User: The target is transcription elongation factor Spt5, possibly a single domain of it: MIYAIKTIIGRENVVLDSMAGKVKVQGLDVKAFFHPEEIRGYIFVEGELKDIETVIKEIPHARGIIRKEVSIGEIKRFLEPKKVDIEMNEGDIVEVIGGPFKGEKGKVKRYNDVKSEITIELIEVTVPIPVTVNARLVKIIEKK

The starting minibinder is: QSLLFFYFWYQGGDLVYLSSLDEIPEEELEKLKEASTEFAEIVEWLIEKGFIYLYKEEEEEEQ

Folding the sequences together gives this model.
Amino acid sequence: MIYAIKTIIGRENVVLDSMAGKVKVQGLDVKAFFHPEEIRGYIFVEGELKDIETVIKEIPHARGIIRKEVSIGEIKRFLEPKKVDIEMNEGDIVEVIGGPFKGEKGKVKRYNDVKSEITIELIEVTVPIPVTVNARLVKIIEKK
Amino acid sequence: QSLLFFYFWYQGGDLVYLSSLDEIPEEELEKLKEASTEFAEIVEWLIEKGFIYLYKEEEEEEQ
Repeated sequence: MIYAIKTIIGRENVVLDSMAGKVKVQGLDVKAFFHPEEIRGYIFVEGELKDIETVIKEIPHARGIIRKEVSIGEIKRFLEPKKVDIEMNEGDIVEVIGGPFKGEKGKVKRYNDVKSEITIELIEVTVPIPVTVNARLVKIIEKK
Repeated sequence: QSLLFFYFWYQGGDLVYLSSLDEIPEEELEKLKEASTEFAEIVEWLIEKGFIYLYKEEEEEEQ
């Protein structure tokens, strides 16, 4: 079961470090801690509620536990941007920041907002090859 | 729109800091699956969506 722990914003990693150390020392039934940086002020924790409550006790910057179980589906919605139509216009210059094409630069040719995919034409290669990658794998470096 | 960063820990493992565009070795994923069922499913979903890249070869530099 997964629960959310409220923290002071900006202190999530410090709280996670402290909790992990406490679980190791005390042998509590806590399986994992998880903090995606896009979700500020919260740590997701998998484990038994009773043990999670024990682990956060007296941890600095931990504000409390939300006793309602968090579903995997809810977490997935938080992590997946709500179809952030990256308003990339044809002609924008992007850099690939992940995957097999990491570090390549390309010119936007097409955006598929249904699949969150972007087709770019690599510009620093001998042959301009169109590649399609997840839109989250690129960043705009030059607007047309 | 942006790079996702994950800071996590699982029982029997060490602290892991991972961007959504980084690679995770198959060995690390298997350890996570032994420790967790729900968190491991989230990580597998991120891999399926292309947010985390899984590599499988033991001969690759585990570095």

Expert: All structures and outcomes here come from computed predictions, not from binding measurements.

User: The binder's strand residue W9 lies against target A20, V23, K24, A32 and F33, with a backbone hydrogen bond to F33. How would you describe the predicted impact of W9Y on binding?

Expert: Negative, most likely, so the starting design remains the baseline. Y9 only grazes target K31 and A32, the pose shifts, and binder F5 loses its backbone pairing with target E37. The smaller ring probably cannot cover this largely nonpolar patch.

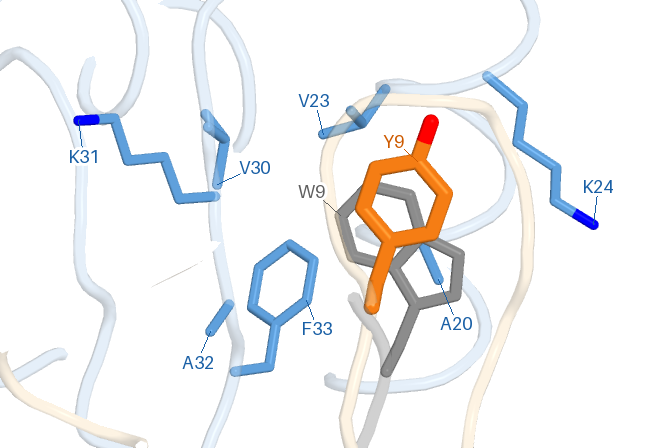
W9Y beside target A20, V23, K24 and F33, with the old side chain gray, the new one orange and target residues blue. Here and below, any dashes link polar atoms that lie close in one sampled model; the description keeps to bonds found in a majority of the models.

User: In the binder's second helix, E38 touches target M1, I2, E46 and I72, while F39 meets target A32 and F34. Does E38R+F39E reduce predicted binding?

Expert: Yes, sharply, and the pair is dropped. No reliable pose emerges. Putting a charge on the hydrophobic surface under binder F39 is plausibly costly, but the replacements cannot be judged separately.

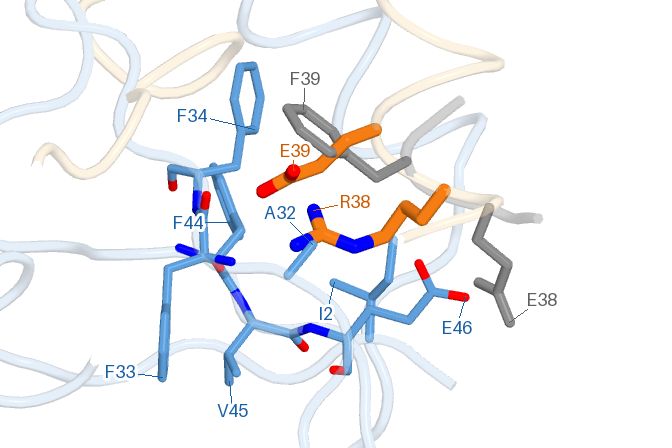
E38R+F39E laid onto the baseline pose, near target I2, F34 and E46.

User: Binder F8, in the first strand, rests against target F34. What does F8Y do to the modelled strength of the complex?

Expert: It is predicted to weaken it, so F8 stays. The pose moves, leaving Y8 just brushing target K31 and A32. The added hydroxyl may be hard to accommodate beside target F34.

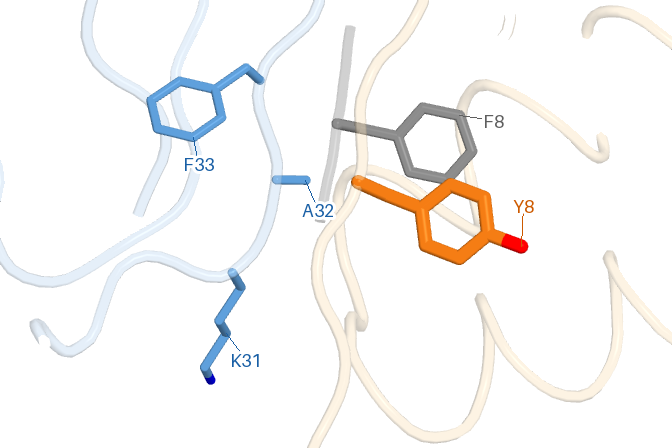
F8Y near target K31, A32 and F33, with the old binder laid onto the new pose.

User: Binder loop residue L21 contacts target I97 and L137, and helical W45 contacts target K76, L79 and E80. Might L21G+W45Y be expected to bind more poorly?

Expert: No; it should bind better, and it becomes the baseline. G21 has no steady contact, while Y45 stays against target K76 and hydrogen-bonds to E80. Tyrosine may suit this partly charged surface, though glycine could also help by freeing the loop.

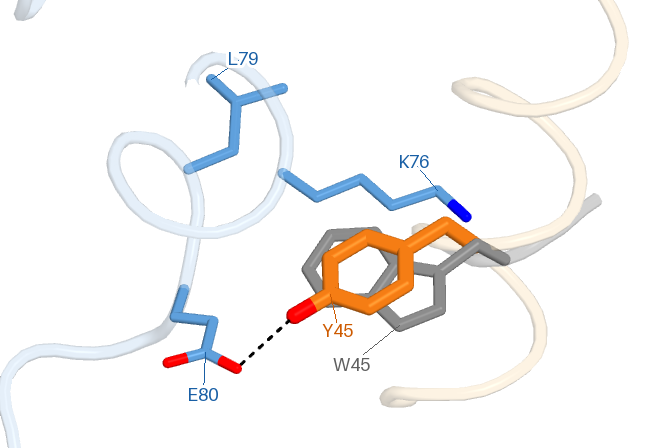
W45Y beside target K76, L79 and E80.

User: Binder strand residue F6 touches target F34 and P36. In a binder loop, G50 makes no steady contact and F51 meets target P81. What impact is predicted for F6W+G50E+F51M?

Expert: Positive, most likely, and all three carry forward. W6 keeps the ring contacts and adds a hydrogen bond to target E38, which phenylalanine's side chain cannot make. Binder E50 stays uninvolved and M51 still meets target P81. The new bond is a plausible, though unisolated, cause.

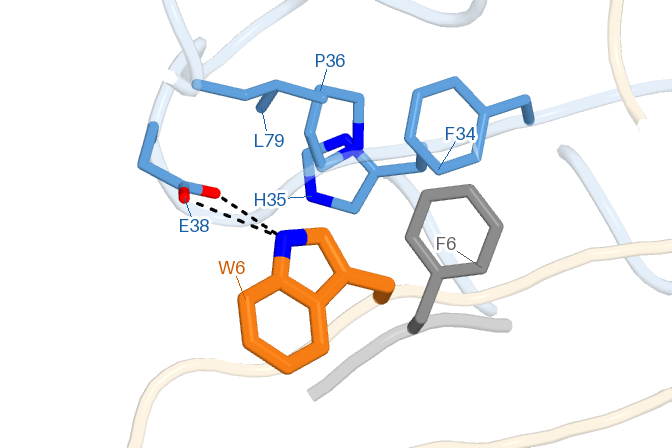
F6W among target F34, P36, E38 and L79.

User: Binder L15 skims target L16, D17 and A20, binder S20 skims target I97 and L137, and binder Y45 lies on target K76 and L79. Does L15R+S20I+Y45Q reduce predicted binding?

Expert: Yes, greatly, so the baseline stands. Binder R15 forms a salt bridge with target D17, I20 meets target L137, and Q45 hydrogen-bonds to the target's K76 backbone. However, Q45 misses target L79 and binder W6 loses its hydrogen bond. Those losses may outweigh the gains.

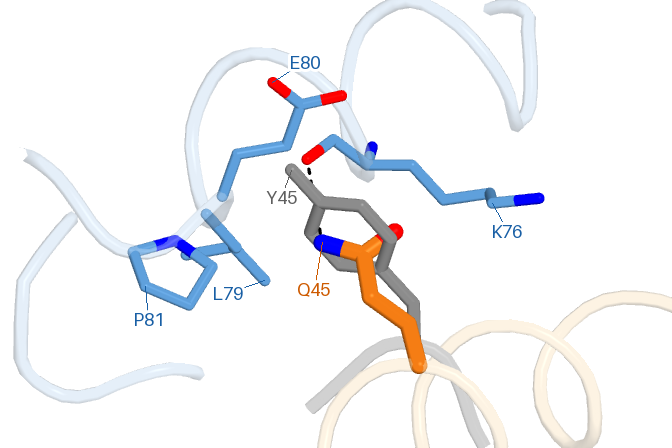
Y45Q near target K76, L79, E80 and P81.

User: Binder F8 sits on target F34, and binder E38 on target I2, E46 and I72. What does F8Y+E38I do to the complex's computed strength?

Expert: It is predicted to weaken it severely, with no trustworthy pose, and is set aside. F8Y was already unfavorable alone, on an earlier baseline. Replacing binder E38 may add to the damage, but there are no contacts to show how.

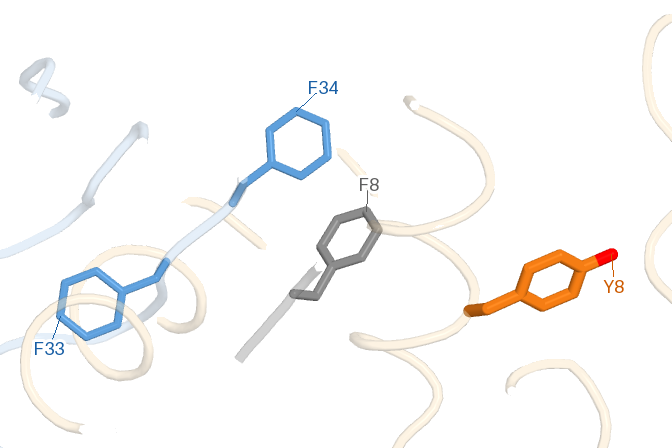
F8Y laid onto the baseline pose, beside target F33 and F34.

User: Binder Q1 has no steady partner, W9 covers the target patch around V23 and F33, and Y17 grazes target N13. Might Q1I+W9M+Y17L be expected to bind more poorly?

Expert: Yes, much poorer binding is expected, and none is kept. The pose shifts and binder I1 reaches target E38, but M9 and L17 hold no steady contact. As with W9Y, losing tryptophan's broad ring is the likely problem, although the other replacements could contribute.

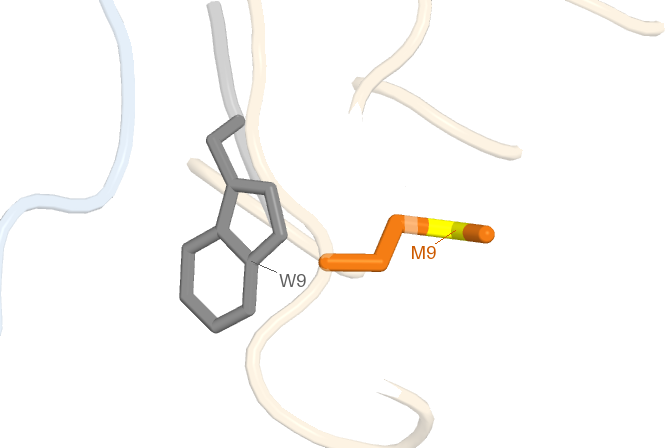
W9M with the old binder laid onto the new pose and no target residue close enough to draw.

User: Binder Q1 is unengaged, strand residue L15 skims target L16, D17 and A20, and G21 now has a backbone hydrogen bond with target G99. How would you describe the predicted impact of Q1V+L15F+G21A?

Expert: Negative, most likely, leaving the baseline unchanged. Binder V1 finds no partner, and F15 settles more fully against the same target residues. A21 loses the backbone bond and only brushes target R136, which may cost more than the larger ring gains.

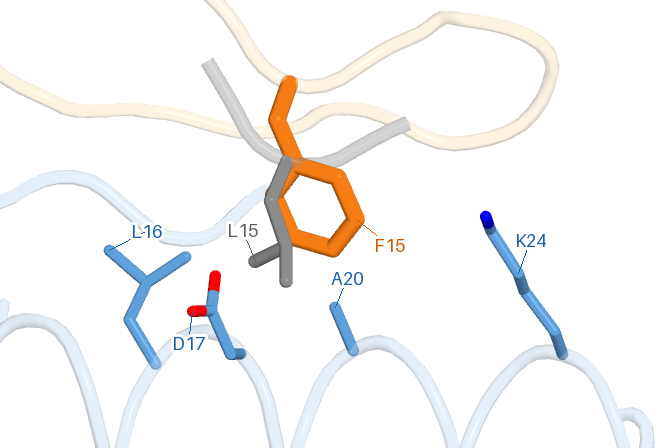
L15F beside target L16, D17, A20 and K24.

User: Does G21Q alone, at the binder position bonded to target G99, reduce predicted binding?

Expert: Yes, it reduces it in the model, so glycine stays. Q21 has no steady contact, and binder K49 leaves target P81. With leucine, alanine and glutamine all in lower-ranked designs, this loop may need glycine's flexibility or small size.

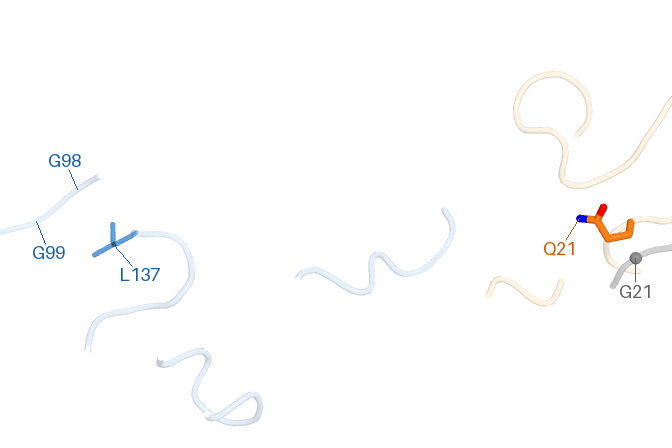
G21Q near target G98, G99 and L137.

User: Binder F39 nestles among target I2, A32, F33, F34, F44, V45 and E46, and binder strand residue Y53 touches target G99 and L137. What does F39W+Y53A do to the complex's modelled strength?

Expert: It is predicted to weaken it greatly and is discarded. W39 loses target I2, F33 and V45, while A53 has no steady contact. Tryptophan may be too bulky for this pocket, though removing the ring at binder position 53 could also matter.

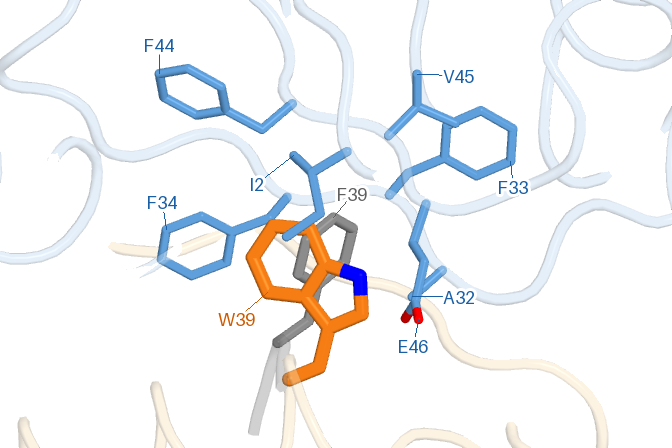
F39W among target I2, A32, F34, F44 and V45.

User: The binder's helical L46 leans on target L79. Might L46T be expected to bind more poorly?

Expert: Yes, poorer binding is expected, so leucine remains. T46 hardly reaches target L79, and binder W6 loses its bond to target E38. Threonine is shorter, more polar and branched near the backbone, which probably suits neither the contact nor the helix.

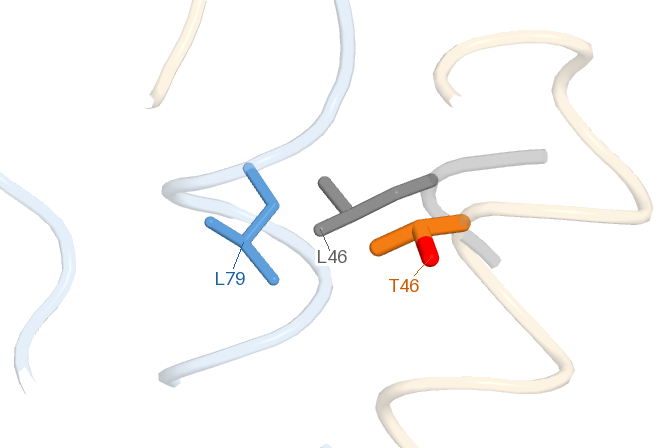
L46T beside target L79.

User: Binder L3 rests on target I97, binder E23 grazes target G99 and P100, and binder A35 grazes target K31. What impact is predicted for L3N+E23M+A35P?

Expert: Negative, most likely, and the baseline holds. N3 only skims target E37 and I97, while M23 and P35 remain peripheral. Losing a hydrophobic contact could explain it, as could proline straining the binder's first helix.

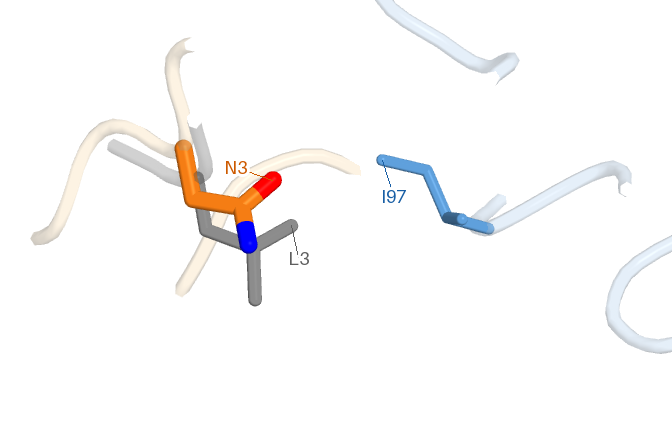
L3N beside target I97.

User: Binder loop residue S20 lightly touches target I97 and L137. Does S20E reduce predicted binding?

Expert: No, it is predicted to increase it, and this becomes the baseline. E20 forms a salt bridge with target R136, although binder Y53 leaves target G99 and L137. Glutamate's reach and negative charge likely suit that arginine.

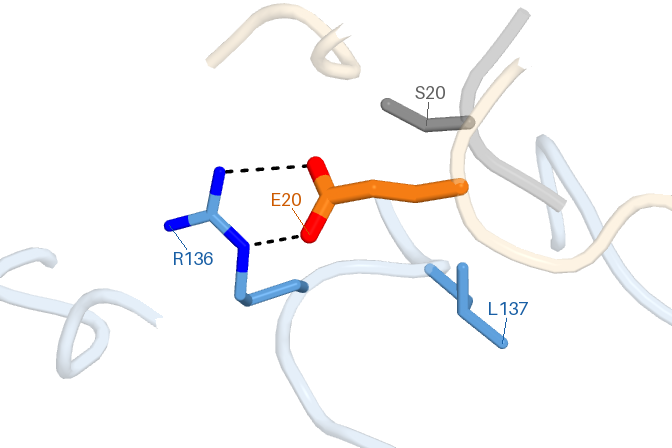
S20E beside target R136 and L137.

User: Binder L46 now only brushes target L79. What does L46V do to the complex's computed strength?

Expert: It is predicted to weaken it substantially, so L46 stays. V46 also brushes target L79, so that contact does not explain the drop. Farther away, binder F5 loses a hydrogen bond to target E37. Valine shares threonine's branching, suggesting that both disturb the binder's helix or core.

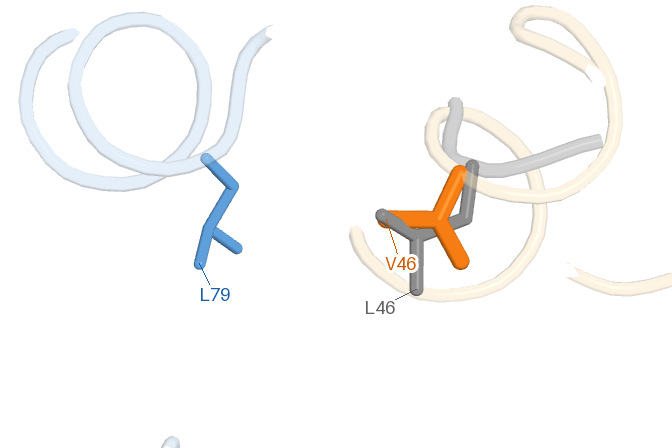
L46V beside target L79.

User: Binder Y53 currently has no steady target contact. Might Y53F be expected to bind more poorly?

Expert: No; binding should be similar, and the baseline keeps tyrosine. F53 lies against target G99 and L137 without a clear predicted benefit, suggesting that neither this contact nor the hydroxyl matters much.

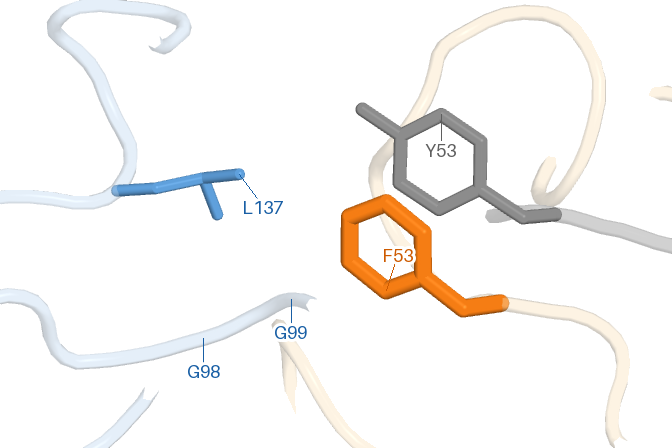
Y53F near target G98, G99 and L137.

User: Binder W6 touches target F34 and P36 and hydrogen-bonds to target E38. Binder L15 skims target L16, D17 and A20, and helical T37 has no steady partner. How would you describe the predicted impact of W6F+L15I+T37P?

Expert: Negative, most likely, so none is adopted. F6 keeps target F34 and P36 and meets L79, but loses the hydrogen bond. Binder I15 remains marginal, and P37 grazes target E46. This fits a role for tryptophan's ring NH without isolating it.

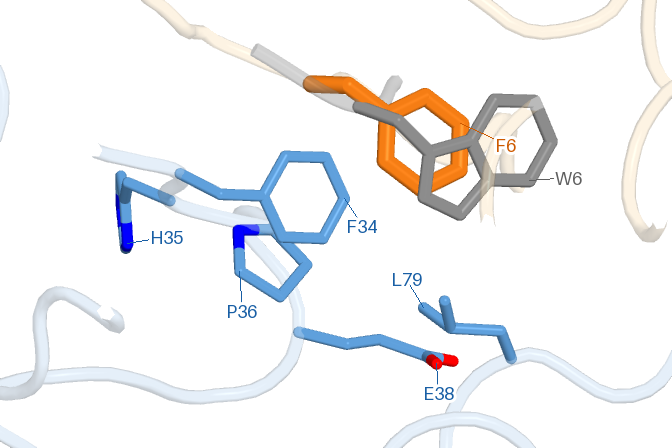
W6F among target F34, P36, E38 and L79.

User: Which design comes out best, and what does this target want?

Expert: The best carries F6W+S20E+L21G+W45Y+G50E+F51M. It has a confidently modelled interface and is predicted to bind far better than the start: QSLLFWYFWYQGGDLVYLSEGDEIPEEELEKLKEASTEFAEIVEYLIEKEMIYLYKEEEEEEQ

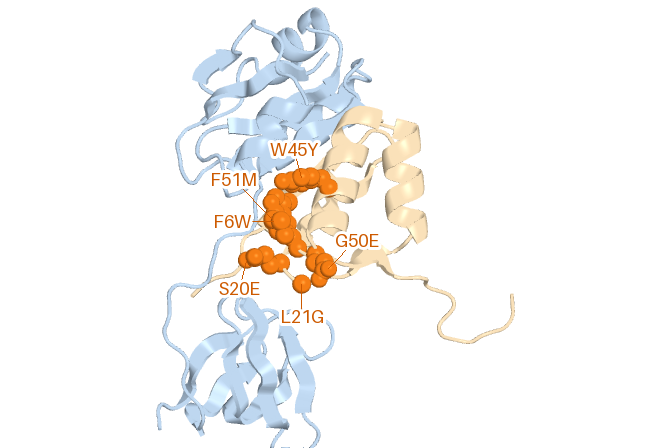
The final complex, with the target pale blue, the binder pale orange and side chains that differ from the start as orange spheres.

The predictions favor a binder strand that pairs through F5, Y7, W9 and Q11 with the target backbone from K31 to E37. It wants tryptophan at binder position 9 for the patch around target V23 and F33, and phenylalanine at 8 against target F34. Less certainly, it wants tryptophan at 6 to bond with target E38.

On the binder's helix, the models favor F39 in the hydrophobic pocket, Y45 against target K76 and L79, and leucine at 46. In the binder's loop, they favor glutamate at 20 facing target R136, followed by glycine.

They disfavor smaller side chains at binder position 9, a hydroxyl at 8, and threonine or valine at 46. Replacing binder E38 or F39 also looks risky, though neither was changed alone. Extra contacts at the edges do not by themselves bring better predicted binding.